Edits to a nanobody against a DUF3658 domain-containing protein

The target is a DUF3658 domain-containing protein from Gammaproteobacteria.

Target sequence: MDDEPKFDPPLTPEQQAQASALSDSELTEIDEAILRNTDTNWRKVARVVGSTMLNLEGKHKGLPDVFYAQRIKSLVKGGLLVSQGNLNRMRQSEVKRLKIENDKTS

Starting nanobody, numbered sequentially along the chain: QVQLQESGGGLVQAGGSLRLSCAASGNIGRILMMGWYRQAPGKERELVASIFRSGFLFYADSVKGRFTISRDNAKNTVYLQMNSLKPEDTAVYYCAAYELQRSSDPNGFGPYEIYWGQGTQVTVSS

A model of the two together, with the target as the first chain:
Amino acid sequence: MDDEPKFDPPLTPEQQAQASALSDSELTEIDEAILRNTDTNWRKVARVVGSTMLNLEGKHKGLPDVFYAQRIKSLVKGGLLVSQGNLNRMRQSEVKRLKIENDKTS
Amino acid sequence: QVQLQESGGGLVQAGGSLRLSCAASGNIGRILMMGWYRQAPGKERELVASIFRSGFLFYADSVKGRFTISRDNAKNTVYLQMNSLKPEDTAVYYCAAYELQRSSDPNGFGPYEIYWGQGTQVTVSS
């Protein structure tokens, strides 16, 4: 029985090629769609990914859920989202829109 | 590189209004969104409002209904209209812009780079 969480898989070479071919406009549309599916409260990354893919209605058919999880990492690194948990595991991590909380948990 | 210049801060009585401006210049073609953050003394910087390239708007709960973000694309300028100001709105307000970075690494993903203005002080007296 395997109940250990797995890391999200990397993109295949074909998926990487499709991702690299996205225009700036397509990438910002995707990133904006991700941000629209976040909240100021914590939300599971897997939920954000699933909702985003539904909202885009198949516009980017070859791109897997892990592509969107990777975009979320970029948004966290860029300071647009904050995260908790391991972002390499979309079912084991959460994000919320960037909000610098008062230091109430220190 | 992106440069941001804020203006419009000042001292105002509680209940009053101020309008902040942030002009973006330089290499602005890949900006996803611009927004306003604020930092009160002894506190961490927090998001106030943002506007995406598409026009989608984003507000912190603490300012909804009182603050309005808008944009003039011809001037590459974002505005924050602040109404019904309260003493707890006292802070340095910073403009921010998020520029999409393309990466040449094997997975093709780049992060956003955030650019900050110098900040403008808003003080709300009771």

All structures and changes in binding described here were predicted by computation, and none was confirmed by measurement.

Trial 1 made the edit N107S in the binder's CDR3, where Asn107 only grazed the target's Gln16 and Ser20. For this variant, we'd expect binding on par with that of the starting design, which remained the running best. Serine grazed the same residues, while the binder's Leu100 lost its packing on the target's Asp24. One small polar side chain probably served as well as another at this edge of the interface.

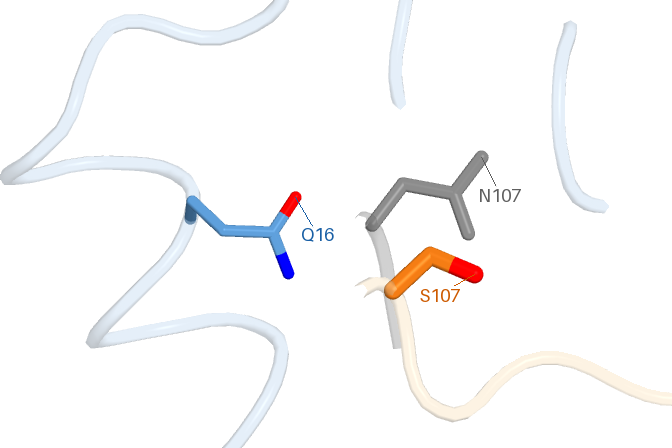
N107S near the target's Gln16, with the old side chain in gray, the new one in orange and target residues in blue. Here and below, any dashes link polar atoms that lie close in one sampled model; a bond that most other predictions lack is treated as absent in the text.

Trial 2 tested L32F in CDR1, where leucine packed on the target's Thr28. With this edit, predicted binding held steady, and it was not carried forward. Phenylalanine also packed on Thr28, suggesting room for a larger nonpolar group. Elsewhere, the binder's Pro106 backbone and Tyr112 gained hydrogen bonds to the target's Gln16 and Arg71, respectively, while some CDR3 packing on the target's Ala19 and Asp31 was lost.

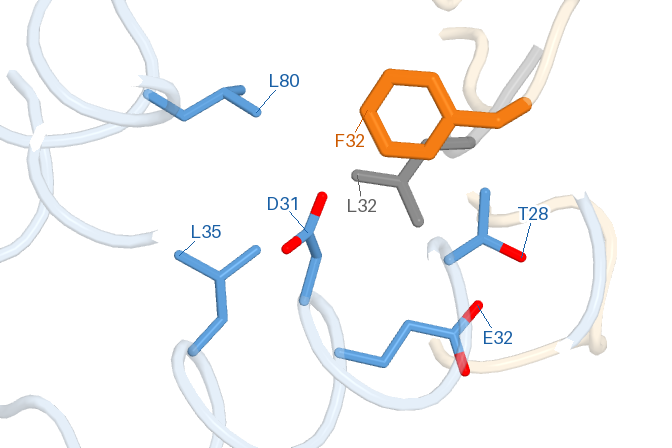
L32F with the target's Thr28, Asp31, Glu32, Leu35 and Leu80.

Trial 3 replaced the same leucine, lying against the target's Thr28, with glutamate. L32E was predicted to weaken binding and was dropped. The variant had no reliable placement on the target. The nearby target surface carries Asp24, Asp31 and Glu32, so another negative charge may have been repelled.

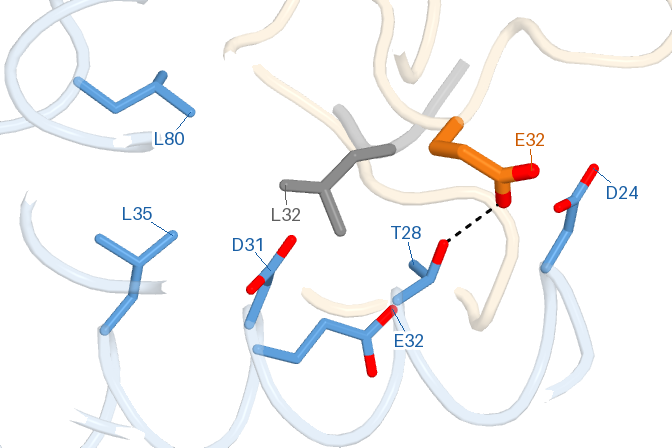
L32E with the target's Asp24, Thr28, Asp31 and Glu32.

Trial 4 combined R102F and Y112H in CDR3. Arg102 formed a salt bridge with the target's Asp24 and a hydrogen bond to its Leu22 backbone. Tyr112 hydrogen-bonded to the target's Asp31 and packed on Asp31, Leu75 and Leu80. Predicted binding placed the pair far below the running best, and no dependable complex emerged. Phenylalanine cannot make arginine's polar contacts, and histidine is shorter than tyrosine, but the cost could not be divided between them.

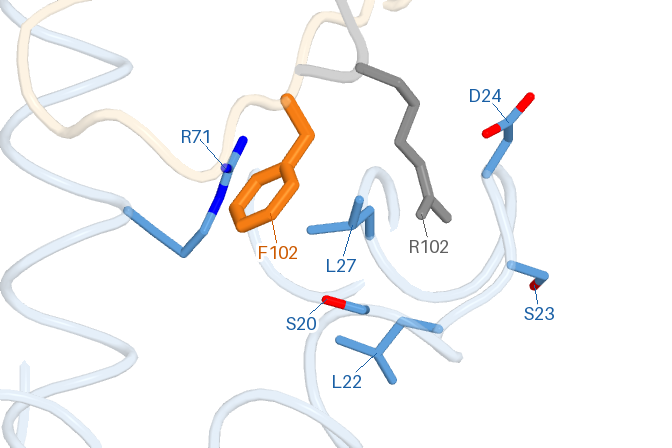
R102F, overlaid on the earlier pose, with the target's Leu22, Ser23, Asp24 and Leu27.

Trial 5 paired R102W with I114V, both in CDR3. Arg102 held the target's Asp24 and Leu22, whereas Ile114 had no lasting target contact. The pair likely made the binder neither tighter nor looser, and the running best stayed. Tryptophan only brushed Asp24, and valine stayed clear of the target. The salt bridge thus looked dispensable, perhaps because exposed ion pairs gain little over being surrounded by water.

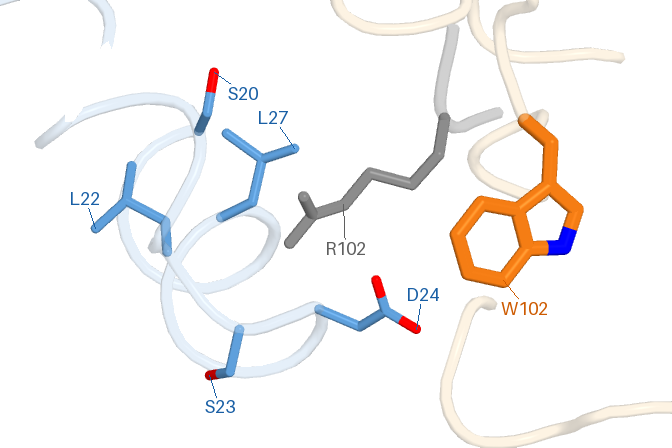
R102W with the target's Ser20, Leu22, Asp24 and Leu27.

Trial 6 removed the side chain of Asn107, which lightly touched the target's Gln16 and Ser20. For the N107G variant, we'd expect binding similar to the running best's, so it was not kept. Glycine still skimmed both residues, and the binder's Phe109 gained packing on the target's Leu27. As with serine, the result suggested that the asparagine contributed little.

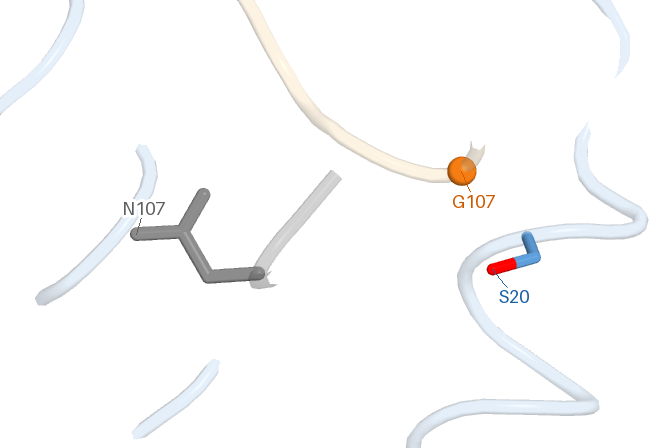
N107G near the target's Ser20, with the old binder overlaid on the new pose.

Trial 7 introduced R102K and Y112T, replacing the arginine that bound the target's Asp24 and Leu22 and the tyrosine that lay on its Asp31, Leu75 and Leu80. With these edits, predicted binding weakened, and both were discarded. No trustworthy binding position was found. Lysine retained the positive charge, while threonine has a hydroxyl but lacks tyrosine's reach and ring. That made position 112 the likelier cause, though neither edit was tested alone.

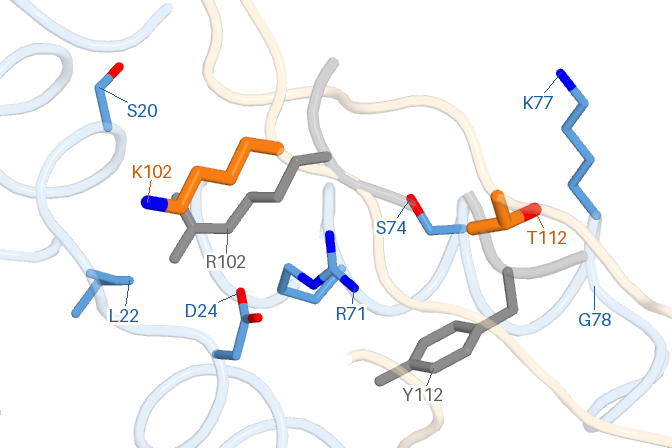
Y112T and R102K with the target's Leu22, Asp24, Arg71, Ser74 and Lys77.

Trial 8 joined F56Y in CDR2 to R102Y. Phe56 packed on the target's Arg36, and Arg102 made its polar contacts with Asp24 and Leu22. The pair had no clear effect on predicted binding and was set aside. Tyr56 still packed on Arg36, as its similar ring would allow, but Tyr102 made no persistent contact. The binder's Phe58, Leu100 and Phe109 also lost packing on the target's Arg97, Asp24 and Ala19, respectively. The contacts did not explain why these losses cost so little.

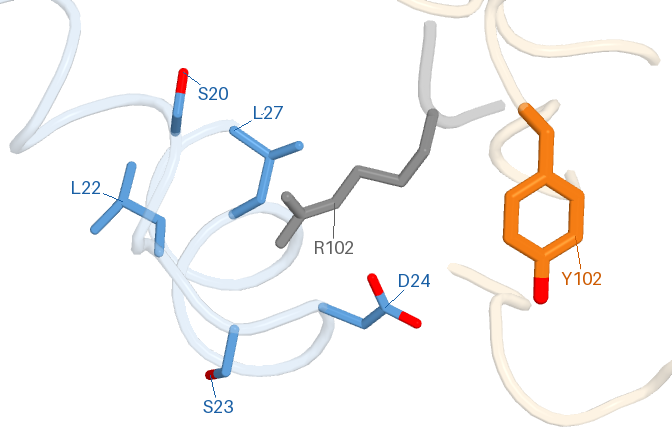
R102Y with the target's Ser20, Leu22, Asp24 and Leu27.

Trial 9 made G108T at a CDR3 glycine with no stable target contact. The prediction placed it level with the running best, which was retained. Threonine did not engage the target either. The loop apparently accepted a branched side chain here without gaining anything from it.

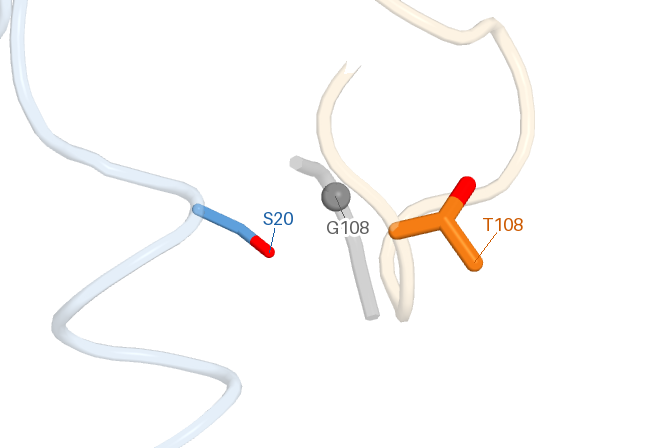
G108T near the target's Ser20.

Trial 10 tried L32Y at the CDR1 leucine resting on the target's Thr28. This likely made the nanobody a looser binder than the running best, and it was not adopted. The variant could not be placed with confidence. Since phenylalanine had been tolerated, the hydroxyl was the suspect: it may have crowded the site or been buried without a partner. Together with L32E, this pointed to a preference for nonpolar side chains.

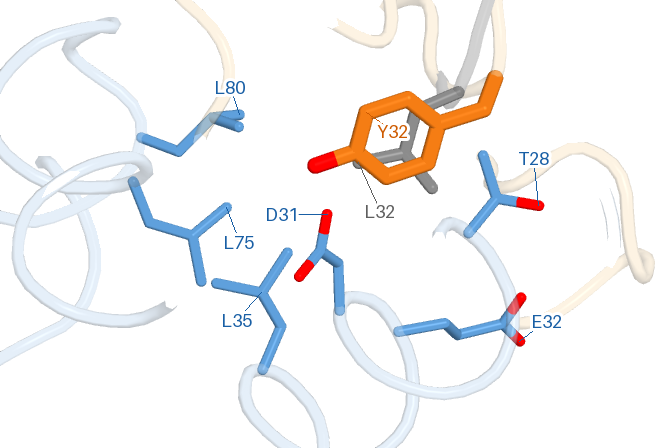
L32Y, overlaid on the earlier pose, with the target's Thr28, Asp31, Leu35, Leu75 and Leu80.

Trial 11 put charges into CDR3 with F109R and Y112E. Phe109 packed on the target's Ala19, Phe67, Gln70 and Arg71, and Tyr112 on its Asp31, Leu75 and Leu80, with a hydrogen bond to Asp31. For this variant, we'd expect binding about equal to the running best's, and it was not taken further. Neither new residue kept a steady contact, and the binder shifted. Its Tyr98 and Ile114 now packed on the target's Gly78, and its Gln101 made a backbone hydrogen bond to Arg71. The new arrangement may have compensated for the missing rings.

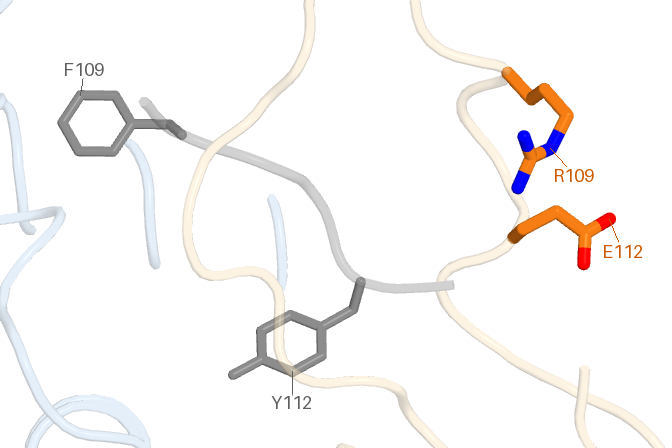
Y112E and F109R, with the old binder overlaid on the new pose and no target residue close enough to draw.

Trial 12 combined L32N and Y112F. Leu32 packed on the target's Thr28, and Tyr112 offered Asp31 both packing and a hydrogen bond. With the two edits, modelled binding declined, so neither was kept. The complex had no well-defined arrangement. Asparagine brought polarity to a position that seemed to dislike it, and phenylalanine lacked the hydroxyl for bonding to Asp31. Either or both could have been responsible.

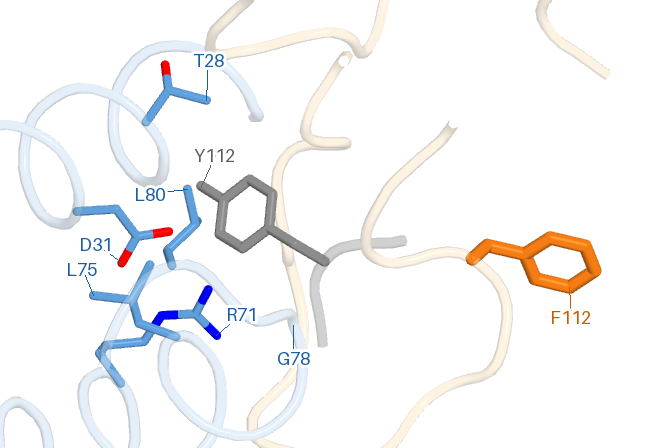
Y112F, overlaid on the earlier pose, with the target's Thr28, Asp31, Leu75 and Leu80.

Trial 13 made F52K in CDR2 and F109N in CDR3. Phe52 lay on the target's Glu32 and Leu35, and Phe109 on its Ala19, Phe67, Gln70 and Arg71. The pair was predicted to weaken binding and was left behind. No convincing bound structure resulted. Lysine might have paired with Glu32, but it covers a leucine less well than a ring does. Losing aromatic packing in both loops was a plausible cause, although trial 11 had shown that Phe109 was not always required.

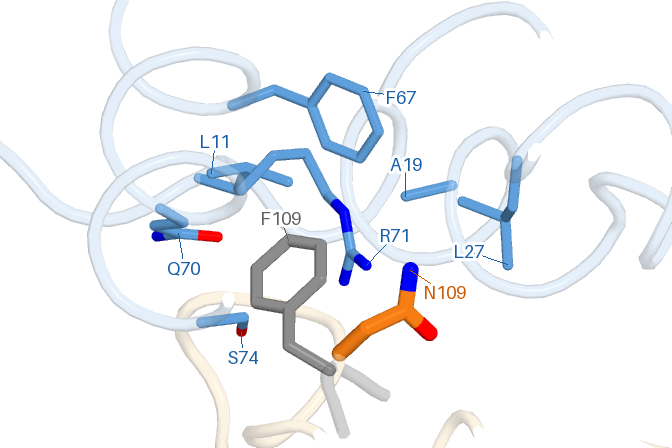
F109N with the target's Ala19, Phe67, Gln70 and Arg71.

Trial 14 paired F58L in CDR2 with G110V in CDR3. Phe58 packed on the target's Arg97, while Gly110 made only glancing contact with Arg71 and Ser74. Predicted binding put the variant above the running best, and both edits were carried forward. Leu58 just brushed the target's Leu35 and Arg97. Val110 packed on its Leu27 and made backbone hydrogen bonds to Arg71 and Ser74.

The binder also shifted. Its Phe109 left the target's Ala19 and Phe67 and gained Lys73 and Ser74, its Ile114 reached Gly78, and its Tyr112 lost Leu80. Valine may have filled a hydrophobic gap and steadied the loop, but its share could not be separated from that of F58L.

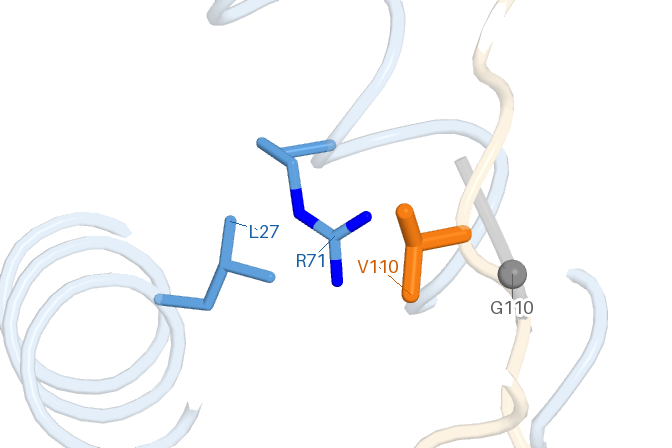
G110V with the target's Leu27 and Arg71.

Trial 15 applied R102F and Y112N to the new running best. Arg102 still bound the target's Asp24 and Leu22, and Tyr112 hydrogen-bonded to Asp31 while packing on Asp31 and Ser74. These edits likely made a much looser binder and were abandoned. The variant had no credible position on the target. Other aromatics had been tolerated at position 102, so suspicion fell on the short asparagine or on the combined loss of polar contacts.

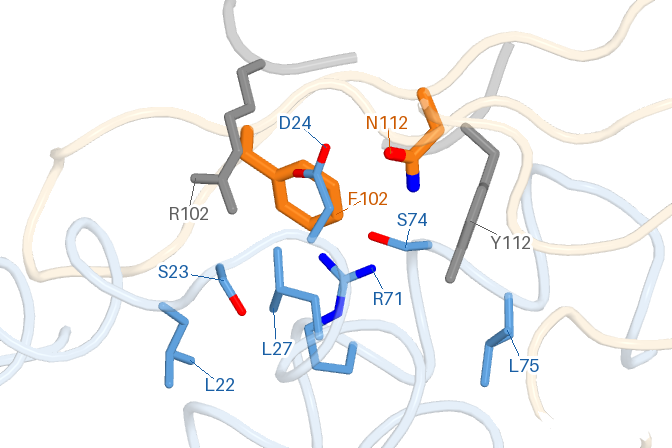
R102F and Y112N, overlaid on the earlier pose, with the target's Leu22, Asp24, Arg71 and Ser74.

Trial 16 tested R53G and Y112R. Arg53 in CDR2 had hydrogen-bonded to the target's Thr28 at the start but now had no steady contact, while Tyr112 lay against Asp31 and Ser74. For this variant, we'd expect binding far weaker than the running best's, and it was dropped. Its placement was uncertain. Arginine at 112 could in principle pair with Asp31, but it may have fitted poorly near the target's Arg71 and Lys77. Glycine could also have loosened CDR2.

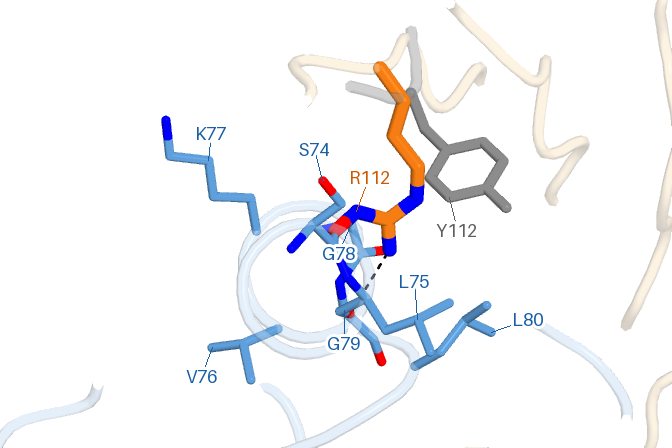
Y112R with the target's Ser74, Leu75, Lys77, Gly78 and Leu80.

Trial 17 made M33L in CDR1, where methionine packed on the target's Leu80. With this edit, predicted binding improved, and the variant became the running best. Leucine kept the Leu80 contact, and the binder's framework Leu47 gained packing on the target's Leu98. The branched, less flexible side chain may have seated this hydrophobic patch more snugly.

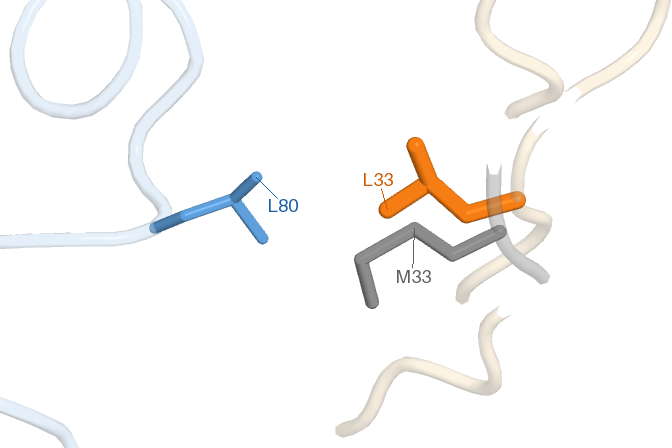
M33L with the target's Leu80.

Trial 18 combined S50M in CDR2 with N107S. Ser50 scarcely reached the target's Leu80, and Asn107 grazed its Gln16 and Gln70. The pair was predicted to improve binding, and both edits were kept. Met50 packed on Leu80, which the binder's Leu33 no longer did, while Ser107 made the same faint contacts as asparagine. N107S alone had been neutral in trial 1, so methionine's longer, nonpolar side chain was the likelier contributor, though that comparison came from an earlier design.

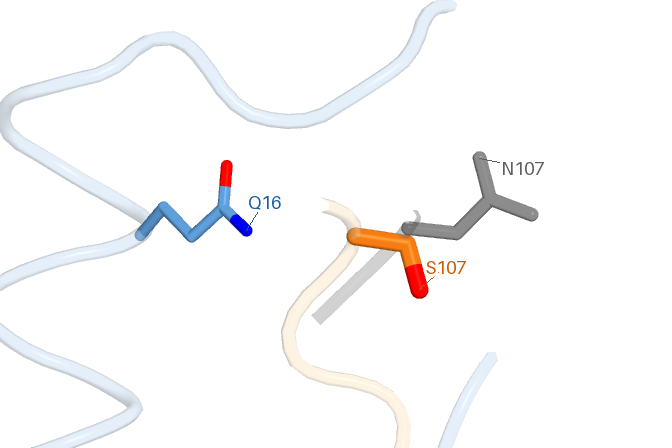
N107S near the target's Gln16.

This variant was the overall best. It carried M33L, S50M, F58L, N107S and G110V, had a confidently modelled interface, and was predicted to bind far better than the starting design.

Final sequence: QVQLQESGGGLVQAGGSLRLSCAASGNIGRILLMGWYRQAPGKERELVAMIFRSGFLLYADSVKGRFTISRDNAKNTVYLQMNSLKPEDTAVYYCAAYELQRSSDPSGFVPYEIYWGQGTQVTVSS

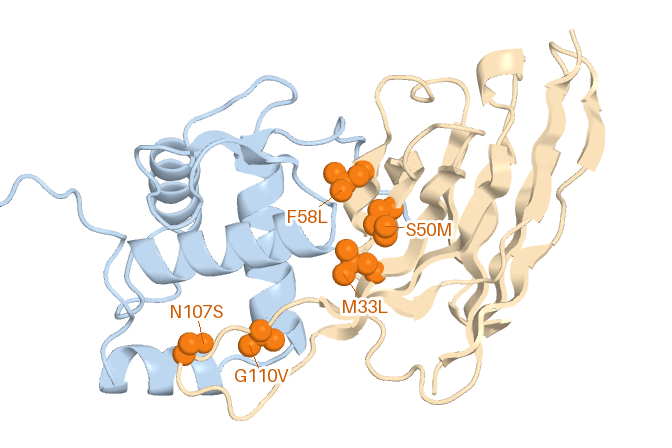
The whole final complex, with the target in pale blue, the binder in pale orange and side chains that differ from the start as orange spheres.

Against this target, the predictions favored nonpolar side chains that reached its leucines. The favored design placed the binder's Val110 and Leu100 on the target's Leu27, Met50 and Tyr98 on Leu80, Leu47 on Leu98, and Phe52 and Phe56 on Leu35. Leucine was preferred to methionine at binder position 33. Around this packing, the binder's Phe109 lay on the target's Gln70, Lys73 and Ser74, and its Ser54 hydrogen-bonded to Glu32. The backbones of the binder's Leu57 and Tyr59 paired with those of the target's Glu101 and Lys99. Many of these contacts were never tested individually.

The predictions also favored keeping the binder's Tyr112 on the target's Asp31. Its replacements all came with a second edit, and all lowered predicted binding except in the variant that settled into a different pose. Binder position 32 did best with leucine or phenylalanine, and glutamate and tyrosine were disfavored there, as was exchanging Phe52 and Phe109 together for polar residues. Binder positions 107 and 108 offered little on their own, and even Arg102's salt bridge to the target's Asp24 could be given up in variants that kept Tyr112.